The target is peptide O-xylosyltransferase from Sphingobacteriaceae.

Target sequence: MRIAHLIMAHKNPDQLLMLVESLQHPNFDIYLHVDKKVDLTTFKDIGGNVNIIRNRTVCNWGGNSFLNAITHSLHEILATGKNYDFINLLSGQDYPLKSSEYIYNFFESKKGINFISYDDTSVSEWWKQANARYEQYHFTDFTVRGRYLLQAVLNTIAPRRKFPIPVDLYGGSNSTWWTISGECAKYLDDKFYTNLKLRQFLKYTWSPDEFIIASLIMNSEFKNRVLNNNLRYIDWSEQKAHPKILVMEDLPSLTNSDMLFARKFDTTICKQILTVLHNRRKKSSN

Starting minibinder sequence: MDFSKMSKEELYKLKKELLKLYVPFKKILDSDSSDEYDDELYRKVIYDDLEDVKEALKKIDKALKR

Predicted complex (target, then binder):
Amino acid sequence: MRIAHLIMAHKNPDQLLMLVESLQHPNFDIYLHVDKKVDLTTFKDIGGNVNIIRNRTVCNWGGNSFLNAITHSLHEILATGKNYDFINLLSGQDYPLKSSEYIYNFFESKKGINFISYDDTSVSEWWKQANARYEQYHFTDFTVRGRYLLQAVLNTIAPRRKFPIPVDLYGGSNSTWWTISGECAKYLDDKFYTNLKLRQFLKYTWSPDEFIIASLIMNSEFKNRVLNNNLRYIDWSEQKAHPKILVMEDLPSLTNSDMLFARKFDTTICKQILTVLHNRRKKSSN
Amino acid sequence: MDFSKMSKEELYKLKKELLKLYVPFKKILDSDSSDEYDDELYRKVIYDDLEDVKEALKKIDKALKR
């Protein structure tokens, strides 16, 4: 059984090194996408056991460009011809809560299962504002001055955009990060590669990474092999546009968690939490 | 854009759309950076674009008082 870990990174090279070291296993291949805005020399000290994604994408906050980074990286991984039982999507600000051997054994027992989170639409705060992401135009990825004034004018006069394929939508603030089967990954790659209408629609869509992948999977043959759990510990209690940055106060919750990974960490805010987690993983048979 | 030639109804609609952009991005610029893709170049682009939106909002408010 083989797992590809795809890491989306843009800062904190020492933190990324800690993550890469924590994911060492004979059956894990590590792929690194570095945001095109960042000079690769920032990550020069990452060891030769990491596969650098060659077709890098500029990643803008809230932009379709981040989804493109994911899907282009996925395409490159699949083009290697290696057979992966799982593709695991991580950021450079994630960290494992279990040993690599524990993670390997967990997924070996779960072959063919897709781990992706999506919200219950009846109670989701995320869904209260989600329609605007795709019903309005968003010029987040365009660098032309005046784009937001033009965007506002267009959204004042234009009718609401209609989603270009007949799918039920699934999503949420945790839906970006997943672990899916290799077969599901091939389905996604084909869907994005062959559907120009979808790709053109998504160009003007805000943060489509939070719903489009979950939506495509849940409207496919793979829906019956989805567990609605992405296996990440993520804390939204601060009610900001990003998860809470985990610090030493969070350690009891992390050590008691059944999740395999956690986010969000930032060593410029708290390095100690990662050092403690690293040492616990080394001392544990888990 | 000549806001003096727009109706008050059109101006209120446009103001609403501009505020949907301005308020969230102002919050980003006023906060500490902890976003995965938040960097100095991104913030400068947001700052420059928001100055254009701010100018437009001032002109709209002037036109609404006519």
């Amino acid at each position: 059984m083989r797992i590809a870990h795809l890491i989306m990174a843009h800062k904190n090279p020492d933190q990324l090194l800690m993550l890469v070291e924590s994911l060492q296993h004979p059956n894990f291949d590590i792929y690194l996408h570095v945001d095109k805005k960042v000079d690769l020399t920032t990550f020069k000290d990452i060891g030769g056991n990491v596969n650098i994604i060659r077709n890098r994408t500029v990643c803008n906050w809230g932009g379709n460009s981040f989804l493109n980074a994911i899907t282009h990286s996925l395409h490159e991984i699949l083009a290697t011809g290696k057979n992966y039982d799982f593709i695991n999507l991580l950021s450079g600000q994630d960290y494992p809560l279990k040993s690599s051997e524990y993670i390997y054994n967990f997924f070996e027992s779960k072959k063919g299962i897709n781990f992706i989170s999506y919200d219950d639409t009846s109670v989701s705060e995320w869904w209260k504002q989600a329609n605007a992401r795709y019903e309005q135009y968003h010029f987040t990825d365009f660098t032309v001055r005046g784009r937001y004034l033009l965007q506002a004018v267009l959204n004042t006069i234009a009718p609401r955009r209609k989603f270009p394929i007949p799918v039920d939508l699934y999503g949420g603030s945790n839906s970006t990060w997943w672990t899916i089967s290799g077969e599901c990954a091939k389905y996604l790659d084909d869907k994005f590669y062959t559907n120009l209408k979808l790709r053109q629609f998504l160009k003007y869509t805000w943060s489509p990474d939070e719903f489009i992948i979950a939506s495509l999977i849940m409207n496919s043959e793979f829906k019956n092999r989805v567990l609605n759990n992405n296996l990440r510990y993520i804390d939204w209690s601060e009610q900001k546009a990003h998860p809470k940055i985990l610090v030493m106060e969070d350690l009891p919750s992390l050590t008691n968690s059944d999740m395999l990974f956690a986010r969000k960490f930032d060593t410029t805010i708290c390095k100690q939490i990662l050092t403690v987690l690293h040492n616990r993983r080394k001392k544990s048979s888990n | 854009m000549d806001f003096s030639k727009m109706s008050k109804e059109e101006l209120y609609k446009l103001k609403k759309e501009l505020l949907k952009l301005y308020v969230p991005f102002k919050k980003i610029l006023d906060s500490d950076s902890s976003d995965e893709y938040d960097d100095e170049l991104y913030r400068k682009v947001i700052y420059d674009d928001l100055e254009d939106v701010k100018e437009a909002l001032k002109k709209i408010d002037k036109a609404l008082k006519r």

All structures and binding effects described here are computed predictions, not experimental measurements.

## Trial 1: position 36

Changing binder glutamate 36 to aspartate is predicted to be neutral. In the second helix, Glu36 lies against target His10 and Trp177, hydrogen-bonds to His10 and Ser91, and forms a salt bridge with Arg263, although it also sits near the like-charged Asp94. The shorter Asp36 keeps only the Arg263 bridge and adds one to target Lys264. The gains and losses appear to offset each other, suggesting that either acid suits this basic patch. The starting design remains the running best.

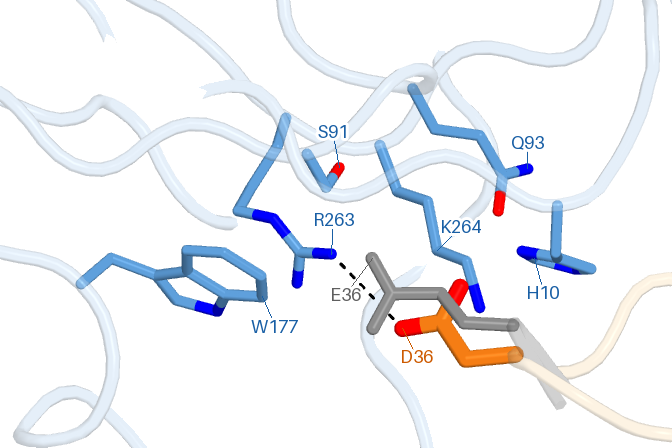
Binder glutamate 36 (gray) to aspartate (orange), with target residues including His10, Trp177, Arg263 and Lys264 in blue. These views use one predicted model apiece and draw its polar contacts as dashes; some don't hold up in repeat predictions, and the text doesn't count them.

## Trial 2: positions 33, 38 and 41

Together, serine 33 to glutamate, aspartate 38 to tyrosine and leucine 41 to alanine are predicted to be beneficial. None of the original residues contacts the target consistently. Glu33, in the second helix, now forms a salt bridge with target Lys240, and Tyr38, in the following loop, rests against target Trp61. Ala41 in the third helix still has no stable partner.

The binder shifts, so that its Glu36 pairs with target Lys11 and its Tyr37 reaches target Ala241, while its Asp35 leaves Trp61. The new charge pairs and aromatic contact plausibly explain the gain, but no substitution can be credited alone. All three are carried forward.

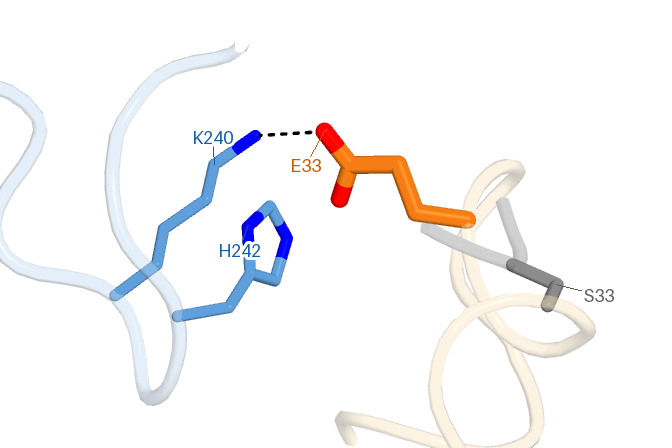
Binder serine 33 to glutamate, with target Lys240 and His242.

## Trial 3: position 18

The substitution of leucine 18 to isoleucine is predicted to be deleterious. This first-helix residue trades contact with target Ala152 for contact with Leu149. Farther away, binder Glu36 loses a salt bridge to target Lys264, and binder Tyr37 parts from target Ala241. Isoleucine is similarly hydrophobic but branches closer to the backbone, which may suit the helix less well and disturb its seating. Leu18 stays in the running best.

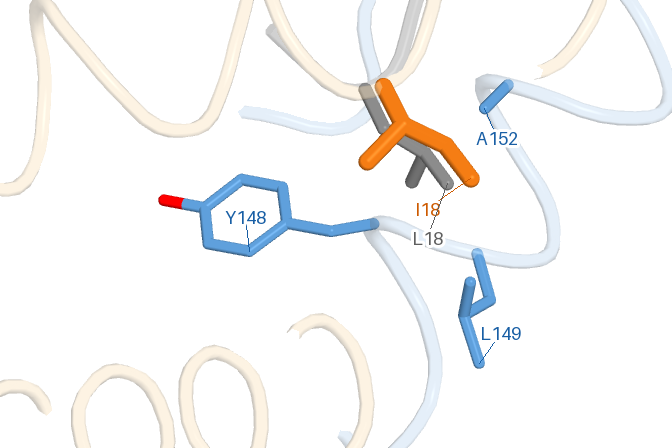
Binder leucine 18 to isoleucine, beside target Tyr148, Leu149 and Ala152.

## Trial 4: position 42

Changing tyrosine 42 to glutamine is predicted to be strongly beneficial. From the third helix, Tyr42 touches target Asn60 and Thr143 and hydrogen-bonds to Arg147 and the Thr140 backbone. Gln42 instead lies along target Lys37 and hydrogen-bonds to Asn60, while binder Tyr37 loses a hydrogen bond to target His242. A flexible amide may fit these polar loops more easily than a bulky ring, although the contacts do not explain the size of the gain. This variant becomes the running best.

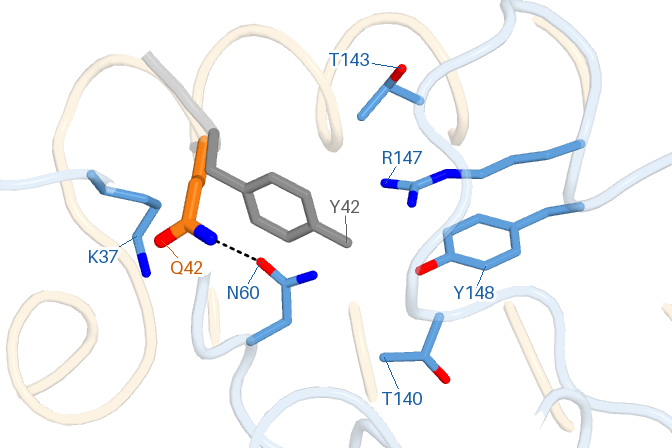
Binder tyrosine 42 to glutamine, among target residues including Lys37, Asn60, Thr140 and Arg147.

## Trial 5: positions 18, 32 and 49

The combination of leucine 18 to phenylalanine, aspartate 32 to proline and aspartate 49 to glutamate is predicted to be beneficial. Phe18 covers target Leu149 and Ala152, as Leu18 does in the running best. Neither residue at position 32, in the second helix, makes a lasting target contact. In the third helix, Glu49 preserves the salt bridge to target Arg147 and the contact with Tyr148, and its longer chain also rests against Arg147.

Binder Glu33 and Tyr37 gain hydrogen bonds to the target backbone at Ala241 and His242, respectively, while binder Leu14 and Ile28 draw away from target Ala152 and Trp61. Larger side chains of similar chemistry at 18 and 49 may fill the interface better, but individual effects are unresolved. All three substitutions enter the running best.

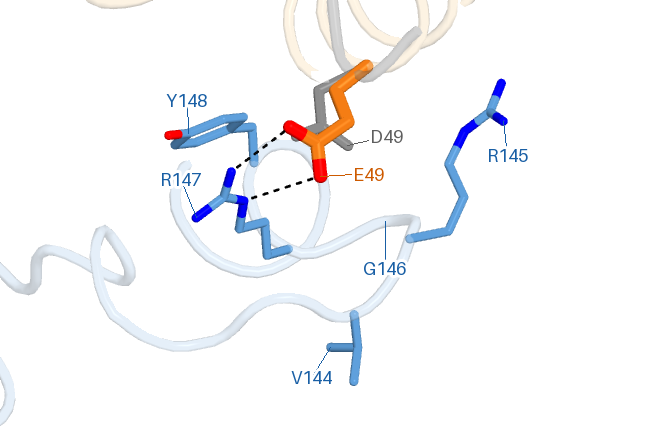
Binder aspartate 49 to glutamate, with the target segment from Val144 to Tyr148.

## Trial 6: positions 20, 36 and 52

Lysine 20 to glutamine, glutamate 36 to arginine and aspartate 52 to asparagine are jointly predicted to be strongly deleterious. The variant cannot be placed reliably on the target, so only the earlier contacts are informative. Binder Lys20 merely grazes target Gln136, whereas Glu36 and Asp52 form salt bridges with target Lys264 and Arg145, respectively. Reversing one charge and removing the other probably sacrifices both bridges. The running best is unchanged.

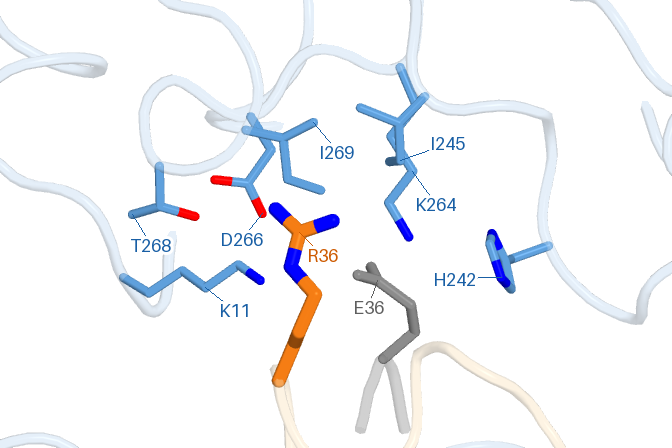
Binder glutamate 36 to arginine, overlaid on the earlier pose near target His242, Lys264 and Asp266.

## Trial 7: positions 17, 28 and 36

Combining glutamate 17 to proline, isoleucine 28 to arginine and glutamate 36 to tyrosine is predicted to be strongly deleterious. No dependable binding arrangement emerges. In the running best, Glu17 hydrogen-bonds to target Gln136 and lies against Ala152, Asn155 and Thr156, while Ile28 only brushes target Trp61. Proline could remove that hydrogen bond and distort the first helix, and Tyr36 lacks the charge to pair with target Lys264. The substitutions are discarded.

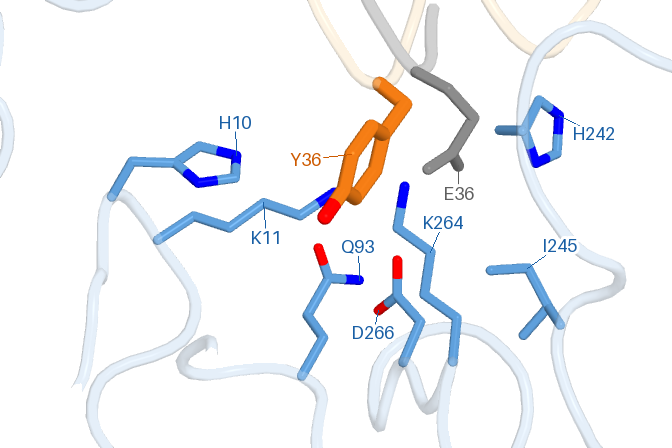
Binder glutamate 36 to tyrosine, superposed on the earlier pose with target His242, Lys264 and Asp266.

## Trial 8: positions 33, 37 and 42

A variant with glutamate 33 to glycine, tyrosine 37 to phenylalanine and glutamine 42 to glutamate is predicted to be strongly deleterious. Before the change, binder Glu33 and Tyr37 hold the target loop from Lys240 to His242 through packing and hydrogen bonds to its backbone. Afterward the binder shifts, leaving only glancing contacts: Gly33 with target Asp266 and Ile269, Phe37 with target Trp61, and Glu42 with target Lys37 and Asn60. Losing both the Glu33 side chain and the Tyr37 hydroxyl plausibly releases the loop. None of the three is kept.

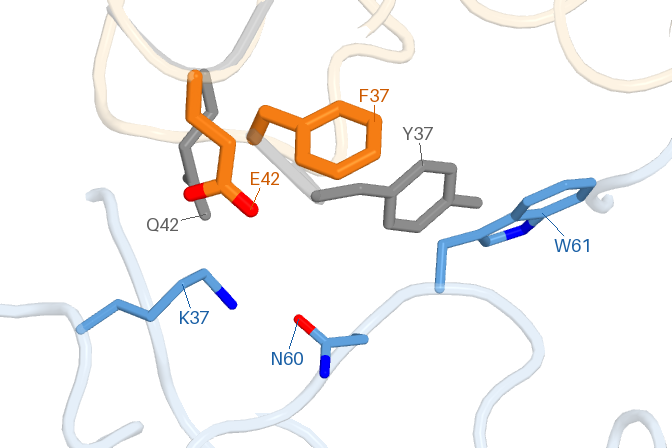
Binder tyrosine 37 to phenylalanine and glutamine 42 to glutamate, with the old binder overlaid on the new pose near target Lys37, Asn60 and Trp61.

## Trial 9: positions 14, 20 and 37

Taken together, leucine 14 to alanine, lysine 20 to glutamate and tyrosine 37 to tryptophan are predicted to be strongly deleterious. Leu14 sits against target Val153 and Thr156, whereas Ala14 scarcely reaches Thr156. Position 20 remains marginal to target Gln136. Trp37 settles among target Cys59, Asn60, Trp61 and Phe66, with a backbone hydrogen bond to target Lys37, but gives up Ala241 and His242. Binder Phe18 also loses target Leu149. The new contacts apparently cannot compensate for those lost at the target's loop and helix, and the running best stands.

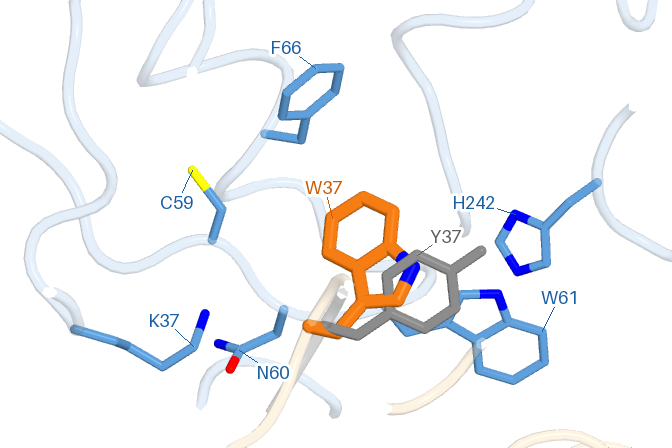
Binder tyrosine 37 to tryptophan, with the old binder superposed on the new pose beside target Cys59, Trp61, Phe66 and His242.

## Trial 10: positions 33, 38 and 42

The set of glutamate 33 to tyrosine, tyrosine 38 to serine and glutamine 42 to asparagine is predicted to be strongly deleterious. The variant's position on the target is uncertain. Judging from the earlier contacts, Tyr33 may fit the target's Lys240 loop poorly, Ser38 has no ring to set against target Trp61, and Asn42 may fall short of target Lys37. These possibilities cannot be separated, and the variant is dropped.

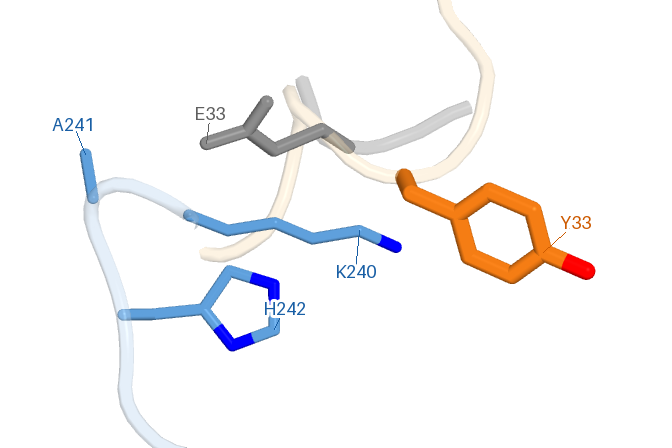
Binder glutamate 33 to tyrosine, placed on the earlier pose with target Lys240, Ala241 and His242.

## Trial 11: position 47

On its own, tyrosine 47 to lysine is predicted to be deleterious. Neither side chain at this third-helix position engages the target consistently. Binder Glu33 exchanges its hydrogen bond to the target Ala241 backbone for a salt bridge with Lys240, and binder Leu14 and Ile28 regain target Ala152 and Trp61. These mixed changes do not explain the result, though Tyr47 may support the binder's own fold. It is retained.

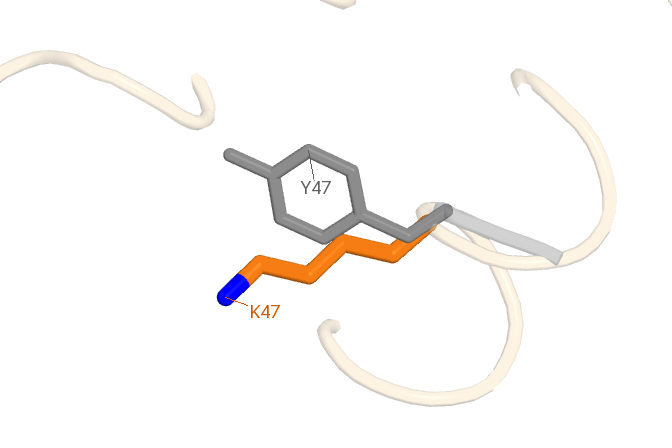
Binder tyrosine 47 to lysine, with no target residue near enough to draw.

## Trial 12: position 24

Changing proline 24 to lysine is predicted to be strongly deleterious. Pro24 lies in the first helix without a stable target partner, yet the lysine variant has no well-defined placement on the target. Direct contacts offer no explanation. Proline may shape the helix so that neighboring binder Leu21 and Phe25 meet target Tyr148. The running best keeps Pro24.

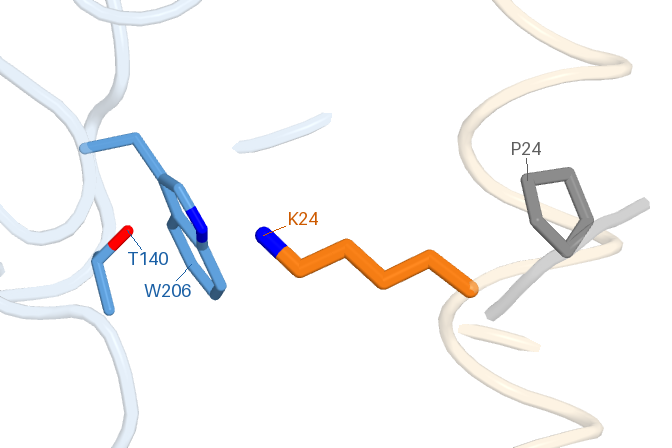
Binder proline 24 to lysine, with target Thr140 and Trp206.

## Trial 13: positions 13, 36 and 42

In combination, lysine 13 to leucine, glutamate 36 to serine and glutamine 42 to aspartate are predicted to be strongly deleterious. The modelled complex is too uncertain to assign new contacts. Binder Lys13 only skims target Thr156, so it has little direct contact to lose. Ser36 cannot replace the salt bridge to target Lys264, and Asp42, despite its complementary charge, may be too short to lie along target Lys37. The substitutions are not carried forward.

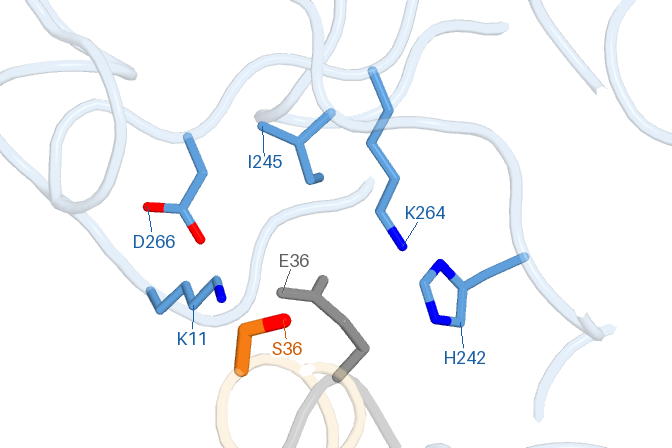
Binder glutamate 36 to serine, near target Lys11, His242, Lys264 and Asp266.

## Trial 14: positions 25, 37 and 49

Phenylalanine 25 to aspartate, tyrosine 37 to phenylalanine and glutamate 49 to arginine are together predicted to be strongly deleterious. No reliable pose results. In the running best, Phe25 and Glu49 both touch target Tyr148, and Glu49 pairs with target Arg147. Asp25 would remove an aromatic contact, Arg49 would face a like charge, and Phe37 lacks the hydroxyl suited to bonding with the target backbone. Any of these could contribute, and the running best is retained.

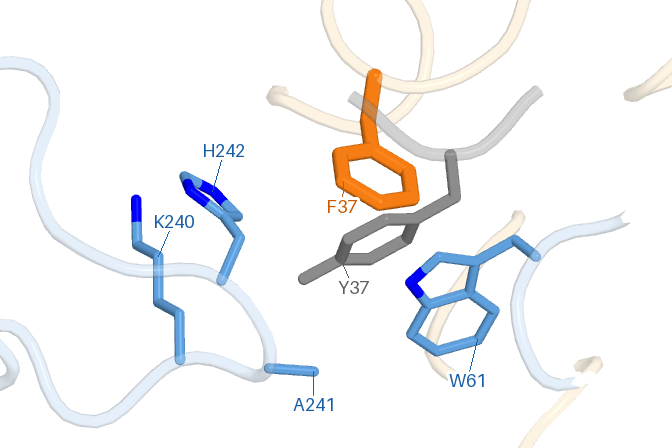
Binder tyrosine 37 to phenylalanine, overlaid on the earlier pose with target Trp61, Lys240, Ala241 and His242.

## Final design and target preferences

The overall best is the design from trial 5, which is predicted to bind far better than the start. It carries Phe18, Pro32, Glu33, Tyr38, Ala41, Gln42 and Glu49.

Final sequence: MDFSKMSKEELYKLKKEFLKLYVPFKKILDSPESDEYYDEAQRKVIYDELEDVKEALKKIDKALKR

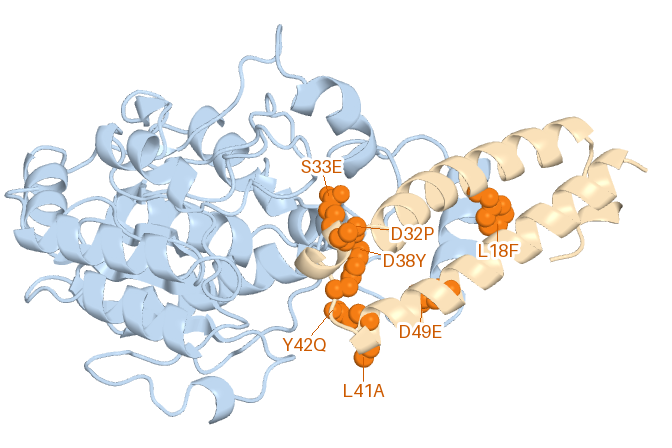
The final complex, with the target in pale blue, the binder in pale orange and side chains that differ from the start as orange spheres.

The predictions favor a hydrophobic face on the binder's first helix, with Leu14, Phe18, Leu21 and Phe25 against the target helix from Tyr148 to Thr156, and Glu17 bonding to target Gln136. They also favor acids at binder positions 36, 49 and 52, opposite target Lys264, Arg147 and Arg145. Binder Glu33 and Tyr37 supply hydrogen bonds to the target backbone around Ala241 and His242, and the rings of Tyr37 and Tyr38 meet target Trp61. At binder position 42, beside target Lys37, glutamine in place of tyrosine is the only gain isolated to a single substitution.

The predictions disfavor isoleucine at 18 and lysine at 24 or 47, even though Pro24 and Tyr47 make no consistent target contact. Less specifically, because the evidence comes from combined substitutions, they disfavor removing or reversing the interface's negative charges, shrinking its hydrophobic residues, placing proline at 17, and replacing Tyr37 or Gln42 even with close relatives.